# CdiI immunity protein domain-containing protein (*Yersinia intermedia*): nanobody design log

Target, possibly one domain of the full protein: MNKELKLFDDVLYISNAEYIYNVLHSIQKDDRLSDVIDLLDEDLLQIKYLNGSIVDVGWYPSFDESGYFKVMSIRHDDWENPIYSSTLGFSLNQLLEEIKMAISKI

Starting nanobody, numbered sequentially along the chain: QVQLQESGGGLVQPGGSLRLSCAASGSSVTDYHMGWYRQPPGKQREWVATIFRNGIIRYADSVKGRFAISRDNAKNTVYLQMNDLKPEDTAVYYCNADNPYRNSWGQGTQVTVSS

Modelled complex:
Amino acid sequence: MNKELKLFDDVLYISNAEYIYNVLHSIQKDDRLSDVIDLLDEDLLQIKYLNGSIVDVGWYPSFDESGYFKVMSIRHDDWENPIYSSTLGFSLNQLLEEIKMAISKI
Amino acid sequence: QVQLQESGGGLVQPGGSLRLSCAASGSSVTDYHMGWYRQPPGKQREWVATIFRNGIIRYADSVKGRFAISRDNAKNTVYLQMNDLKPEDTAVYYCNADNPYRNSWGQGTQVTVSS
């Protein structure tokens, strides 16, 4: 059974997901950083897979307009050695593409 | 685990108002992002509004300016004030509690907007 992940105007279907935590569903493509900065903390998206893998997105430092998204794919709870890691500024189009890339590495 | 019970649905004419309530038990509403979703007849469930743990509020474009979500921490209850209701607002409305560890849904309450 696939779980639905709503990101901006897109819907992704995630196979083998056990749990999806998603703050980003509340952000629209035309939102500016100043419109959403108060939502941007370290816990924006987590896709927890049945095999224990995780796709994680956060903003660092929390609530700081000079911060960055960090997108990671993690296996075996090894946050120190992600199998995919990317950082990017506030670009929702690029964030969507990086999330898709991180999912593909699982 | 948090348990959620919606109430306040019903039949209303276009332009009318309803207030939905979501009473929570088992955990505090402040431990969760609390949301309202709706499922129109024959369609998939769609997001309506969220009040985040830190008190920030966001709305779907289709309801902005007409709906207002609020939280009463003392009553452990979340509300959705729905004004200027339209036939397209007809749906089963669900309360949701979400955080990185747990997600819970209520049973839903029917809202029907028809002349």

Structures and binding calls on this page are all computed predictions; none of them has been measured.

## Round 1: N103E

This round swaps N103, in CDR3 of the binder, for glutamate. The new version is more likely to bind, by the model, and becomes the parent. In the starting design N103 packs against the target's Y19, and E103 does the same. The swap replaces a neutral amide with a negatively charged side chain of similar size, but no new partner for that charge appears. The listed contacts therefore leave the gain unexplained.

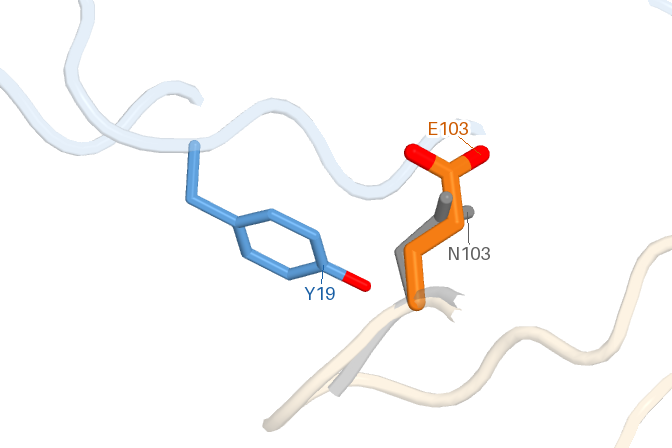
Close-up of N103E beside target residue Y19, with the old side chain in gray, the new one in orange and the target in blue. The close-ups each come from a single predicted structure, whose polar contacts are dashed; only those that persist from model to model count as bonds in the text.

## Round 2: T50S

The swap is T50S, in the binder's CDR2. Computed binding stays about level, so the parent is unchanged. T50 sits at the edge of the interface, only grazing the target's H25, and S50 keeps that same light touch. Serine is threonine without its methyl group and retains the hydroxyl. Such a small change at a lightly used position probably has little to alter.

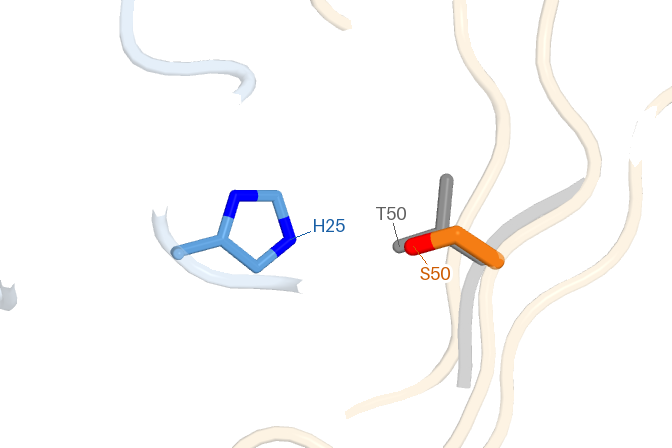
Close-up of T50S beside target residue H25.

## Round 3: F52V + N54K

Two CDR2 swaps are made together, F52V and N54K. The pair is predicted to destabilize the complex severely, and the parent stays. In the parent, F52 packs against V23, S26 and L39 of the target, while the side chain of N54 hydrogen-bonds to the backbone of the target's D38. With both swaps in place, the model no longer positions either residue with confidence. Valine is smaller than phenylalanine and has no aromatic ring, so it may fill the space less well. Lysine is longer than asparagine and charged, which may cost the polar contact. The round cannot say which swap does more harm.

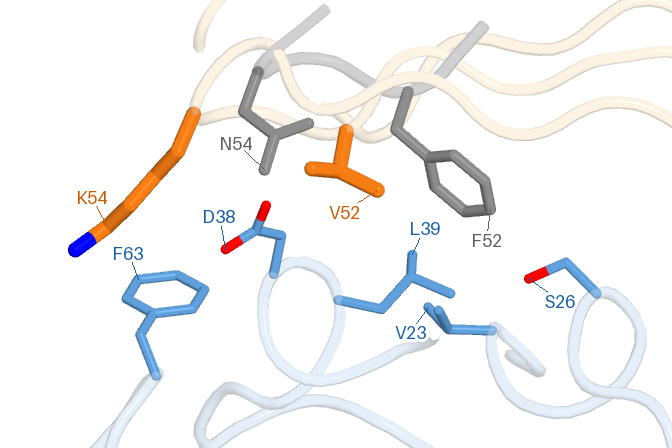
Close-up of F52V and N54K with target residues V23, S26, D38, L39 and F63.

## Round 4: I56V

I56, in CDR2, is swapped for valine. By the model, the result is more likely to bind than the parent, and V56 is carried forward. I56 packs against D38 and L39 of the target, and V56 keeps both contacts. The swap trims a greasy side chain by one carbon without changing its character. A slightly smaller side chain may simply fit better here, though the contacts themselves look the same.

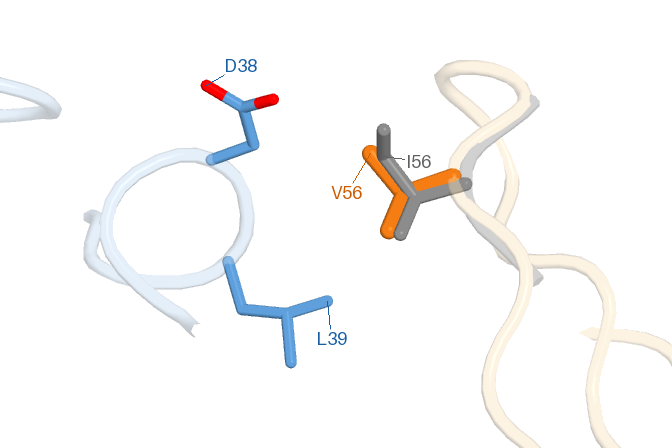
Close-up of I56V beside target residues D38 and L39.

## Round 5: F52Y + Y101F

This round joins F52Y in CDR2 with Y101F in CDR3. Computed binding goes up, and the double swap becomes the parent. Position 52 changes most. F52 packs on the target's V23, S26 and L39; Y52 packs on V23, H25 and L39, and its side chain also hydrogen-bonds to S26 and to the backbone of V23. At position 101, tyrosine grazes Y19 of the target, and phenylalanine grazes both Y19 and K48. Nearby, the binder's T50 now hydrogen-bonds to H25. The added hydroxyl at position 52 probably helps by reaching polar partners, but this round alone cannot divide the credit between the two swaps.

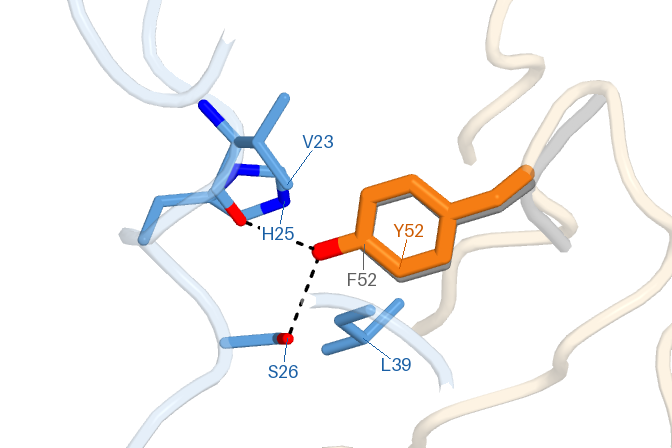
Close-up of F52Y with target residues V23, H25, S26 and L39.

## Round 6: V56A

V56 in CDR2 is cut back to alanine. The variant is less likely to bind, by the model, so V56 stays. Valine packs firmly on D38 and L39 of the target, whereas alanine only brushes them. The binder's Y52 also loses its packing on H25. Alanine is probably too small to cover this patch.

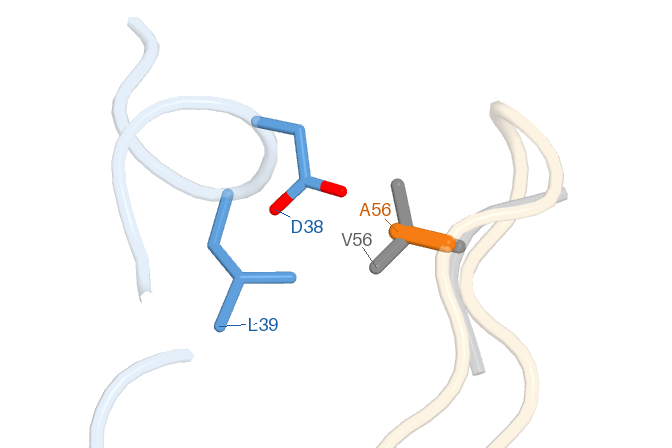
Close-up of V56A beside target residues D38 and L39.

## Round 7: Y52F

The swap is Y52F, which takes the hydroxyl off the CDR2 tyrosine and changes nothing else. It is predicted to destabilize the complex, and the parent keeps Y52. Phenylalanine still packs on V23 and L39 of the target, and it touches S26 as well, but the packing on H25 goes, along with the hydrogen bonds to S26 and to the backbone of V23. The binder's W47 picks up a hydrogen bond to H25, which does not make up the difference. Because this swap stands alone, it suggests that the tyrosine hydroxyl earns its place in this parent.

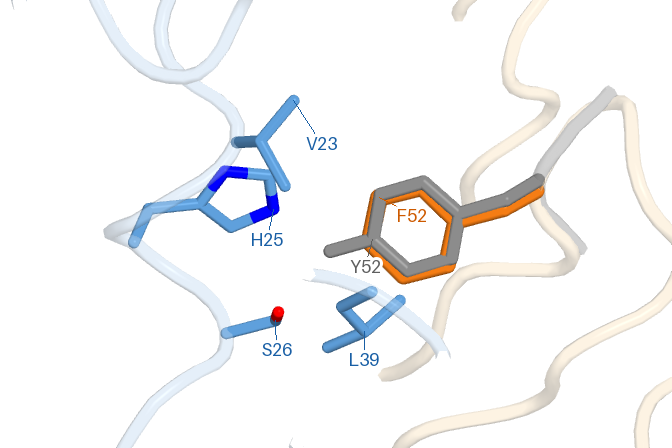
Close-up of Y52F with target residues V23, H25, S26 and L39.

## Round 8: D31N + P100K + F101Y

Three swaps go in together: D31N in CDR1, and P100K and F101Y in CDR3. The model sees no real change in binding, so the parent holds. The binder's residue 31 has no steady contact with the target as either aspartate or asparagine. P100 packs on the target's Y21 and makes a backbone hydrogen bond to K48. K100 keeps both and adds packing and a salt bridge with D43. Residue 101 grazes Y19 and K48 with or without its hydroxyl. The new salt bridge is sensible pairing of opposite charges, yet it brings no predicted gain in this combination.

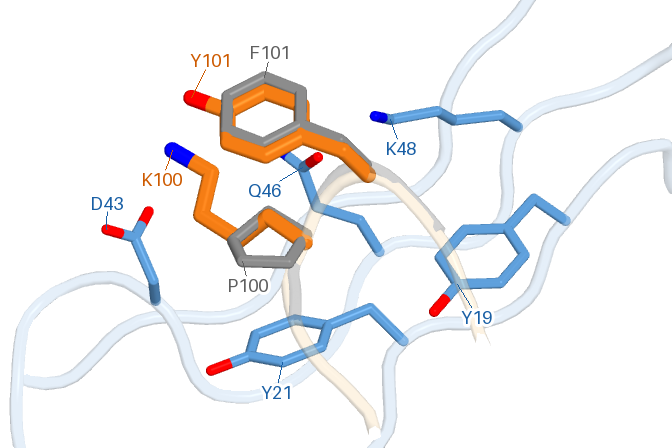
Close-up of P100K and F101Y with target residues Y19, Y21, D43, Q46 and K48.

## Round 9: V56Y

V56 is swapped for tyrosine, a far larger side chain. Predicted binding drops sharply, and V56 remains in the parent. Y56 still packs on the target's D38 and L39, and even gains a hydrogen bond to the backbone of D35. Meanwhile the binder's Y52 loses its packing on H25. A bulky ring probably crowds a place that suits a compact side chain, and the extra hydrogen bond does not rescue it.

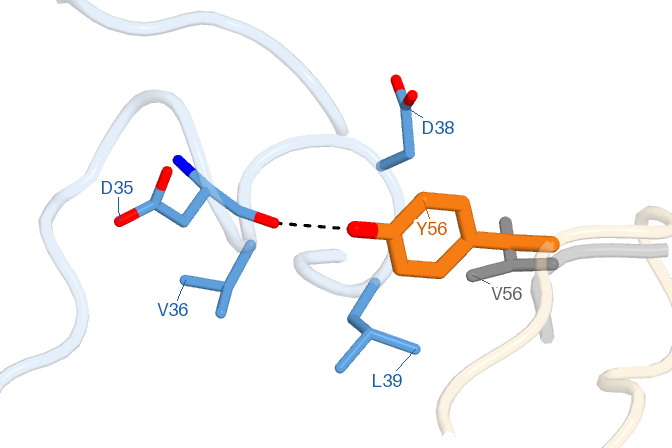
Close-up of V56Y with target residues D35, V36, D38 and L39.

## Round 10: P100K

This round tests P100K in CDR3 by itself. The outcome is about even with the parent, which is kept. As proline, residue 100 packs on the target's Y21 and forms a backbone hydrogen bond to K48. As lysine, it holds both contacts while adding packing and a salt bridge with D43. An exposed salt bridge often yields little net benefit, because both charges must give up water to form it; that may be the case here.

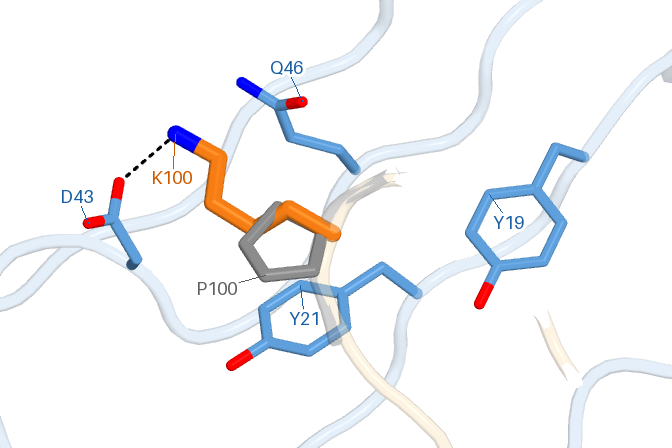
Close-up of P100K with target residues Y19, Y21, D43 and Q46.

## Round 11: T50Y

T50, in CDR2, is swapped for tyrosine. The model makes this version less likely to bind, and T50 stays. In the parent, T50 hydrogen-bonds to the target's H25. Y50 packs on H25 instead, without that hydrogen bond, and the neighboring Y52 of the binder loses its own packing on the same histidine. The larger side chain probably takes up room that Y52 was using.

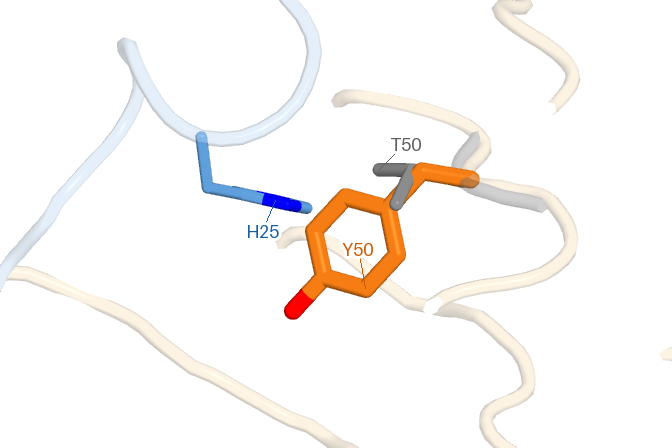
Close-up of T50Y beside target residue H25.

## Round 12: Y52F + F101Y + E103N

Y52F in CDR2 is combined with F101Y and E103N in CDR3. Together they make binding much less likely, by the model, and the parent stands. F52 again lacks the hydrogen bonds that Y52 makes to S26 and to the backbone of V23, and it gives up packing on H25. The binder's T50 loses its hydrogen bond to H25 too. Y101 still grazes Y19 but no longer K48, while N103 keeps the packing and the backbone hydrogen bond to Y19 that E103 has. Losing the hydroxyl at position 52 probably accounts for part of the drop, since Y52F alone also does worse. The rest cannot be assigned.

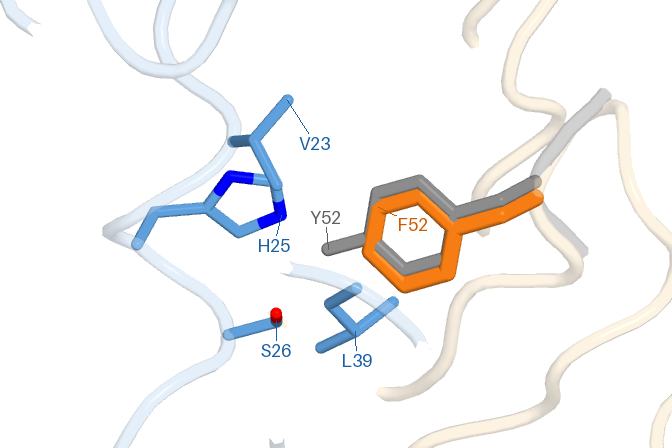
Close-up of Y52F with target residues V23, H25, S26 and L39.

## Round 13: R58K

R58, at the end of CDR2, is swapped for lysine. This is predicted to destabilize the complex strongly, so the arginine is retained. R58 packs on S26 and L39 of the target, hydrogen-bonds to the backbone of S26 and forms a salt bridge with the target's D31. K58 keeps the packing but loses the other two, gaining only a hydrogen bond to the backbone of D35. Both side chains are positively charged, so charge alone seems not to be enough. Arginine's larger, multi-pronged polar group probably serves this spot better.

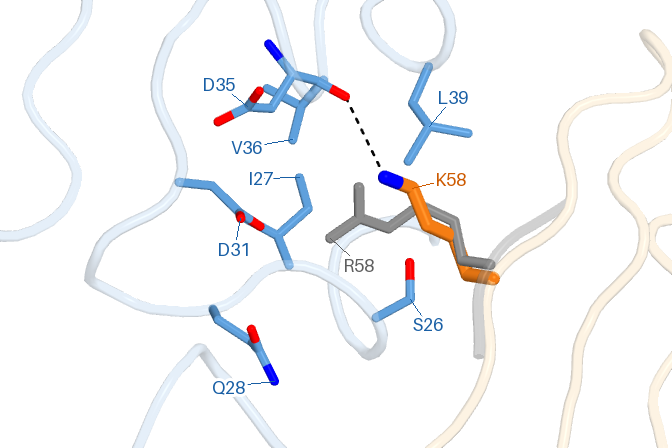
Close-up of R58K with target residues S26, I27, Q28, D31, D35, V36 and L39.

## Round 14: N99Q

The swap is N99Q in CDR3, which lengthens an amide side chain by one carbon. Computed binding falls a long way, and N99 stays in the parent. The backbone hydrogen bond from residue 99 to the target's Y19 survives. Around it, W47 gains a hydrogen bond to H25, D98 packs on Y21 and F101 packs on Q46, but P100 loses its backbone hydrogen bond to K48. The longer side chain may disturb the loop, though the contacts do not fully explain so large a fall.

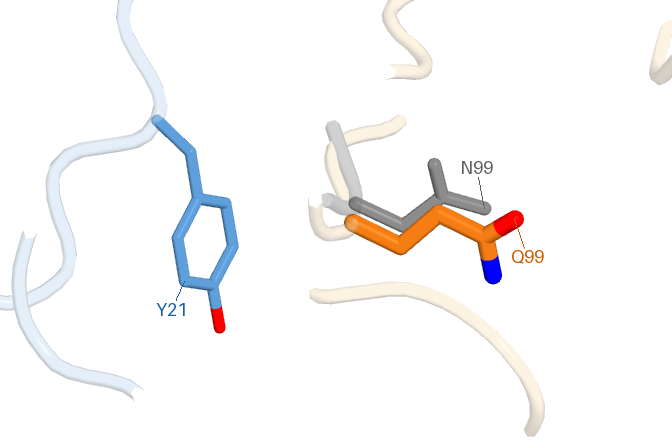
Close-up of N99Q beside target residue Y21.

## Round 15: Y52M + R58H + N99W

Three swaps are combined: Y52M and R58H in CDR2, and N99W in CDR3. The model rates the trio much less likely to bind, and the parent is unchanged. In the parent, Y52 and R58 hold the V23, S26 and L39 area of the target, with R58 also bridging to D31, and the backbone of N99 bonds to Y19. None of the three replacements is placed with confidence. Methionine has no hydroxyl, and histidine is shorter than arginine and often uncharged, so important polar contacts are probably lost. The separate effects remain unknown.

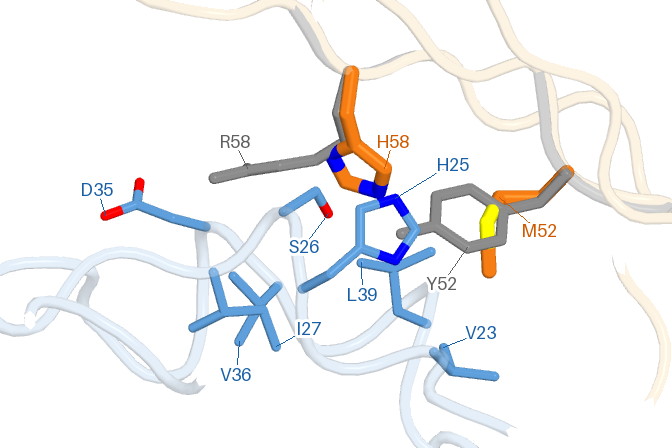
Close-up of Y52M and R58H, laid onto the earlier design's pose, with target residues V23, H25, S26, I27, D35, V36 and L39.

## Round 16: P100K + F101Y

This round pairs P100K with F101Y in CDR3. Predicted binding is essentially flat, and the parent is kept. K100 preserves the packing on the target's Y21 and the backbone hydrogen bond to K48, and again adds packing and a salt bridge with D43. Y101 grazes Y19 and K48 just as F101 does. The restored hydroxyl finds no listed partner, which fits its having little effect.

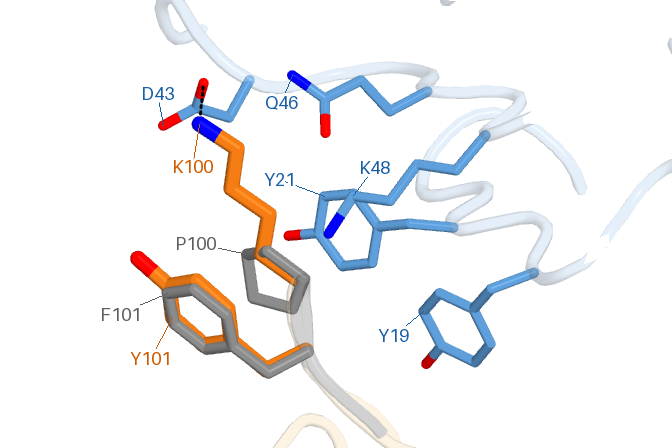
Close-up of P100K and F101Y with target residues Y19, Y21, D43, Q46 and K48.

## Round 17: H33N + D98N + P100K

H33N in CDR1 joins D98N and P100K in CDR3. The combination is more likely to bind, by the model, and it replaces the parent. N33 keeps the hydrogen bond to the target's Y21 but not the packing that H33 has there. D98 hydrogen-bonds to Y19, whereas N98 only grazes Y19 and Y21. K100 adds its packing and salt bridge with D43 while retaining the contacts to Y21 and K48. Since P100K alone leaves binding about level, the gain seems to need H33N, D98N or the combination. The contacts do not show why, as those two positions lose more than they gain.

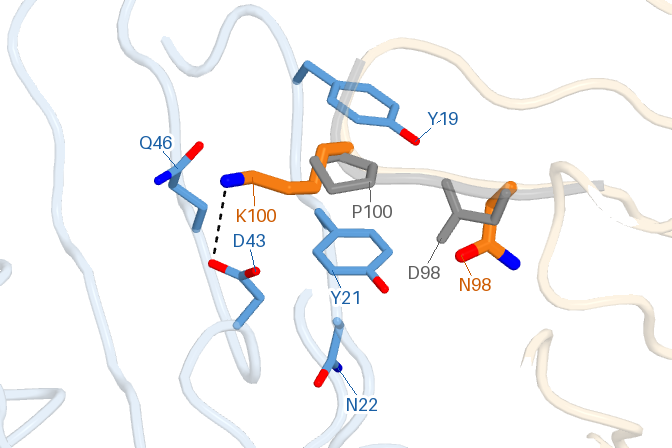
Close-up of P100K and D98N with target residues Y19, Y21, N22, D43 and Q46.

## The final design

The last parent is the overall best, and the model makes it far more likely to bind than the starting nanobody. It differs by H33N, F52Y, I56V, D98N, P100K, Y101F and N103E.

Final nanobody: QVQLQESGGGLVQPGGSLRLSCAASGSSVTDYNMGWYRQPPGKQREWVATIYRNGVIRYADSVKGRFAISRDNAKNTVYLQMNDLKPEDTAVYYCNANNKFRESWGQGTQVTVSS

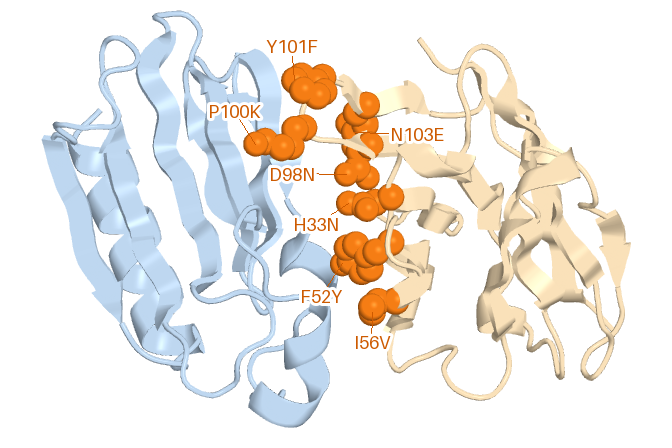
The whole final complex, with the target in pale blue, the binder in pale orange and the side chains that differ from the start as orange spheres.

## What this target wants from a binder

The predictions favor a CDR2 that covers V23, H25, S26, D38 and L39 of the target with closely fitted side chains. Position 52 wants a tyrosine, whose ring packs and whose hydroxyl finds polar partners; phenylalanine alone in its place does worse. Position 56 wants a compact, greasy side chain: valine does better than isoleucine, alanine is too small and tyrosine is predicted to be much worse. Position 58 wants arginine, since even lysine costs a great deal. Position 50 is best kept small, with threonine or serine rather than tyrosine. Asparagine at 54 is worth keeping for its bond to the backbone of D38, although it was only tested alongside another swap.

In CDR3, the backbone does much of the work, with residues 99 and 102 bonding to the target's Y19 and residue 100 to K48. Asparagine at 99 should stay, because one extra carbon there is predicted to be very costly. Position 100 tolerates proline or lysine, and the salt bridge to D43 is no guarantee of a gain. Position 101 seems indifferent to the tyrosine hydroxyl. Glutamate at 103 is favored over asparagine for reasons the contacts do not reveal. Asparagines at 33 and 98 belong to a favored combination, but their individual value is untested.

The broader lesson is to judge a contact by what it displaces. V56Y and R58K each gain a hydrogen bond and still fare much worse, so fit and the existing network deserve protection before new contacts are added.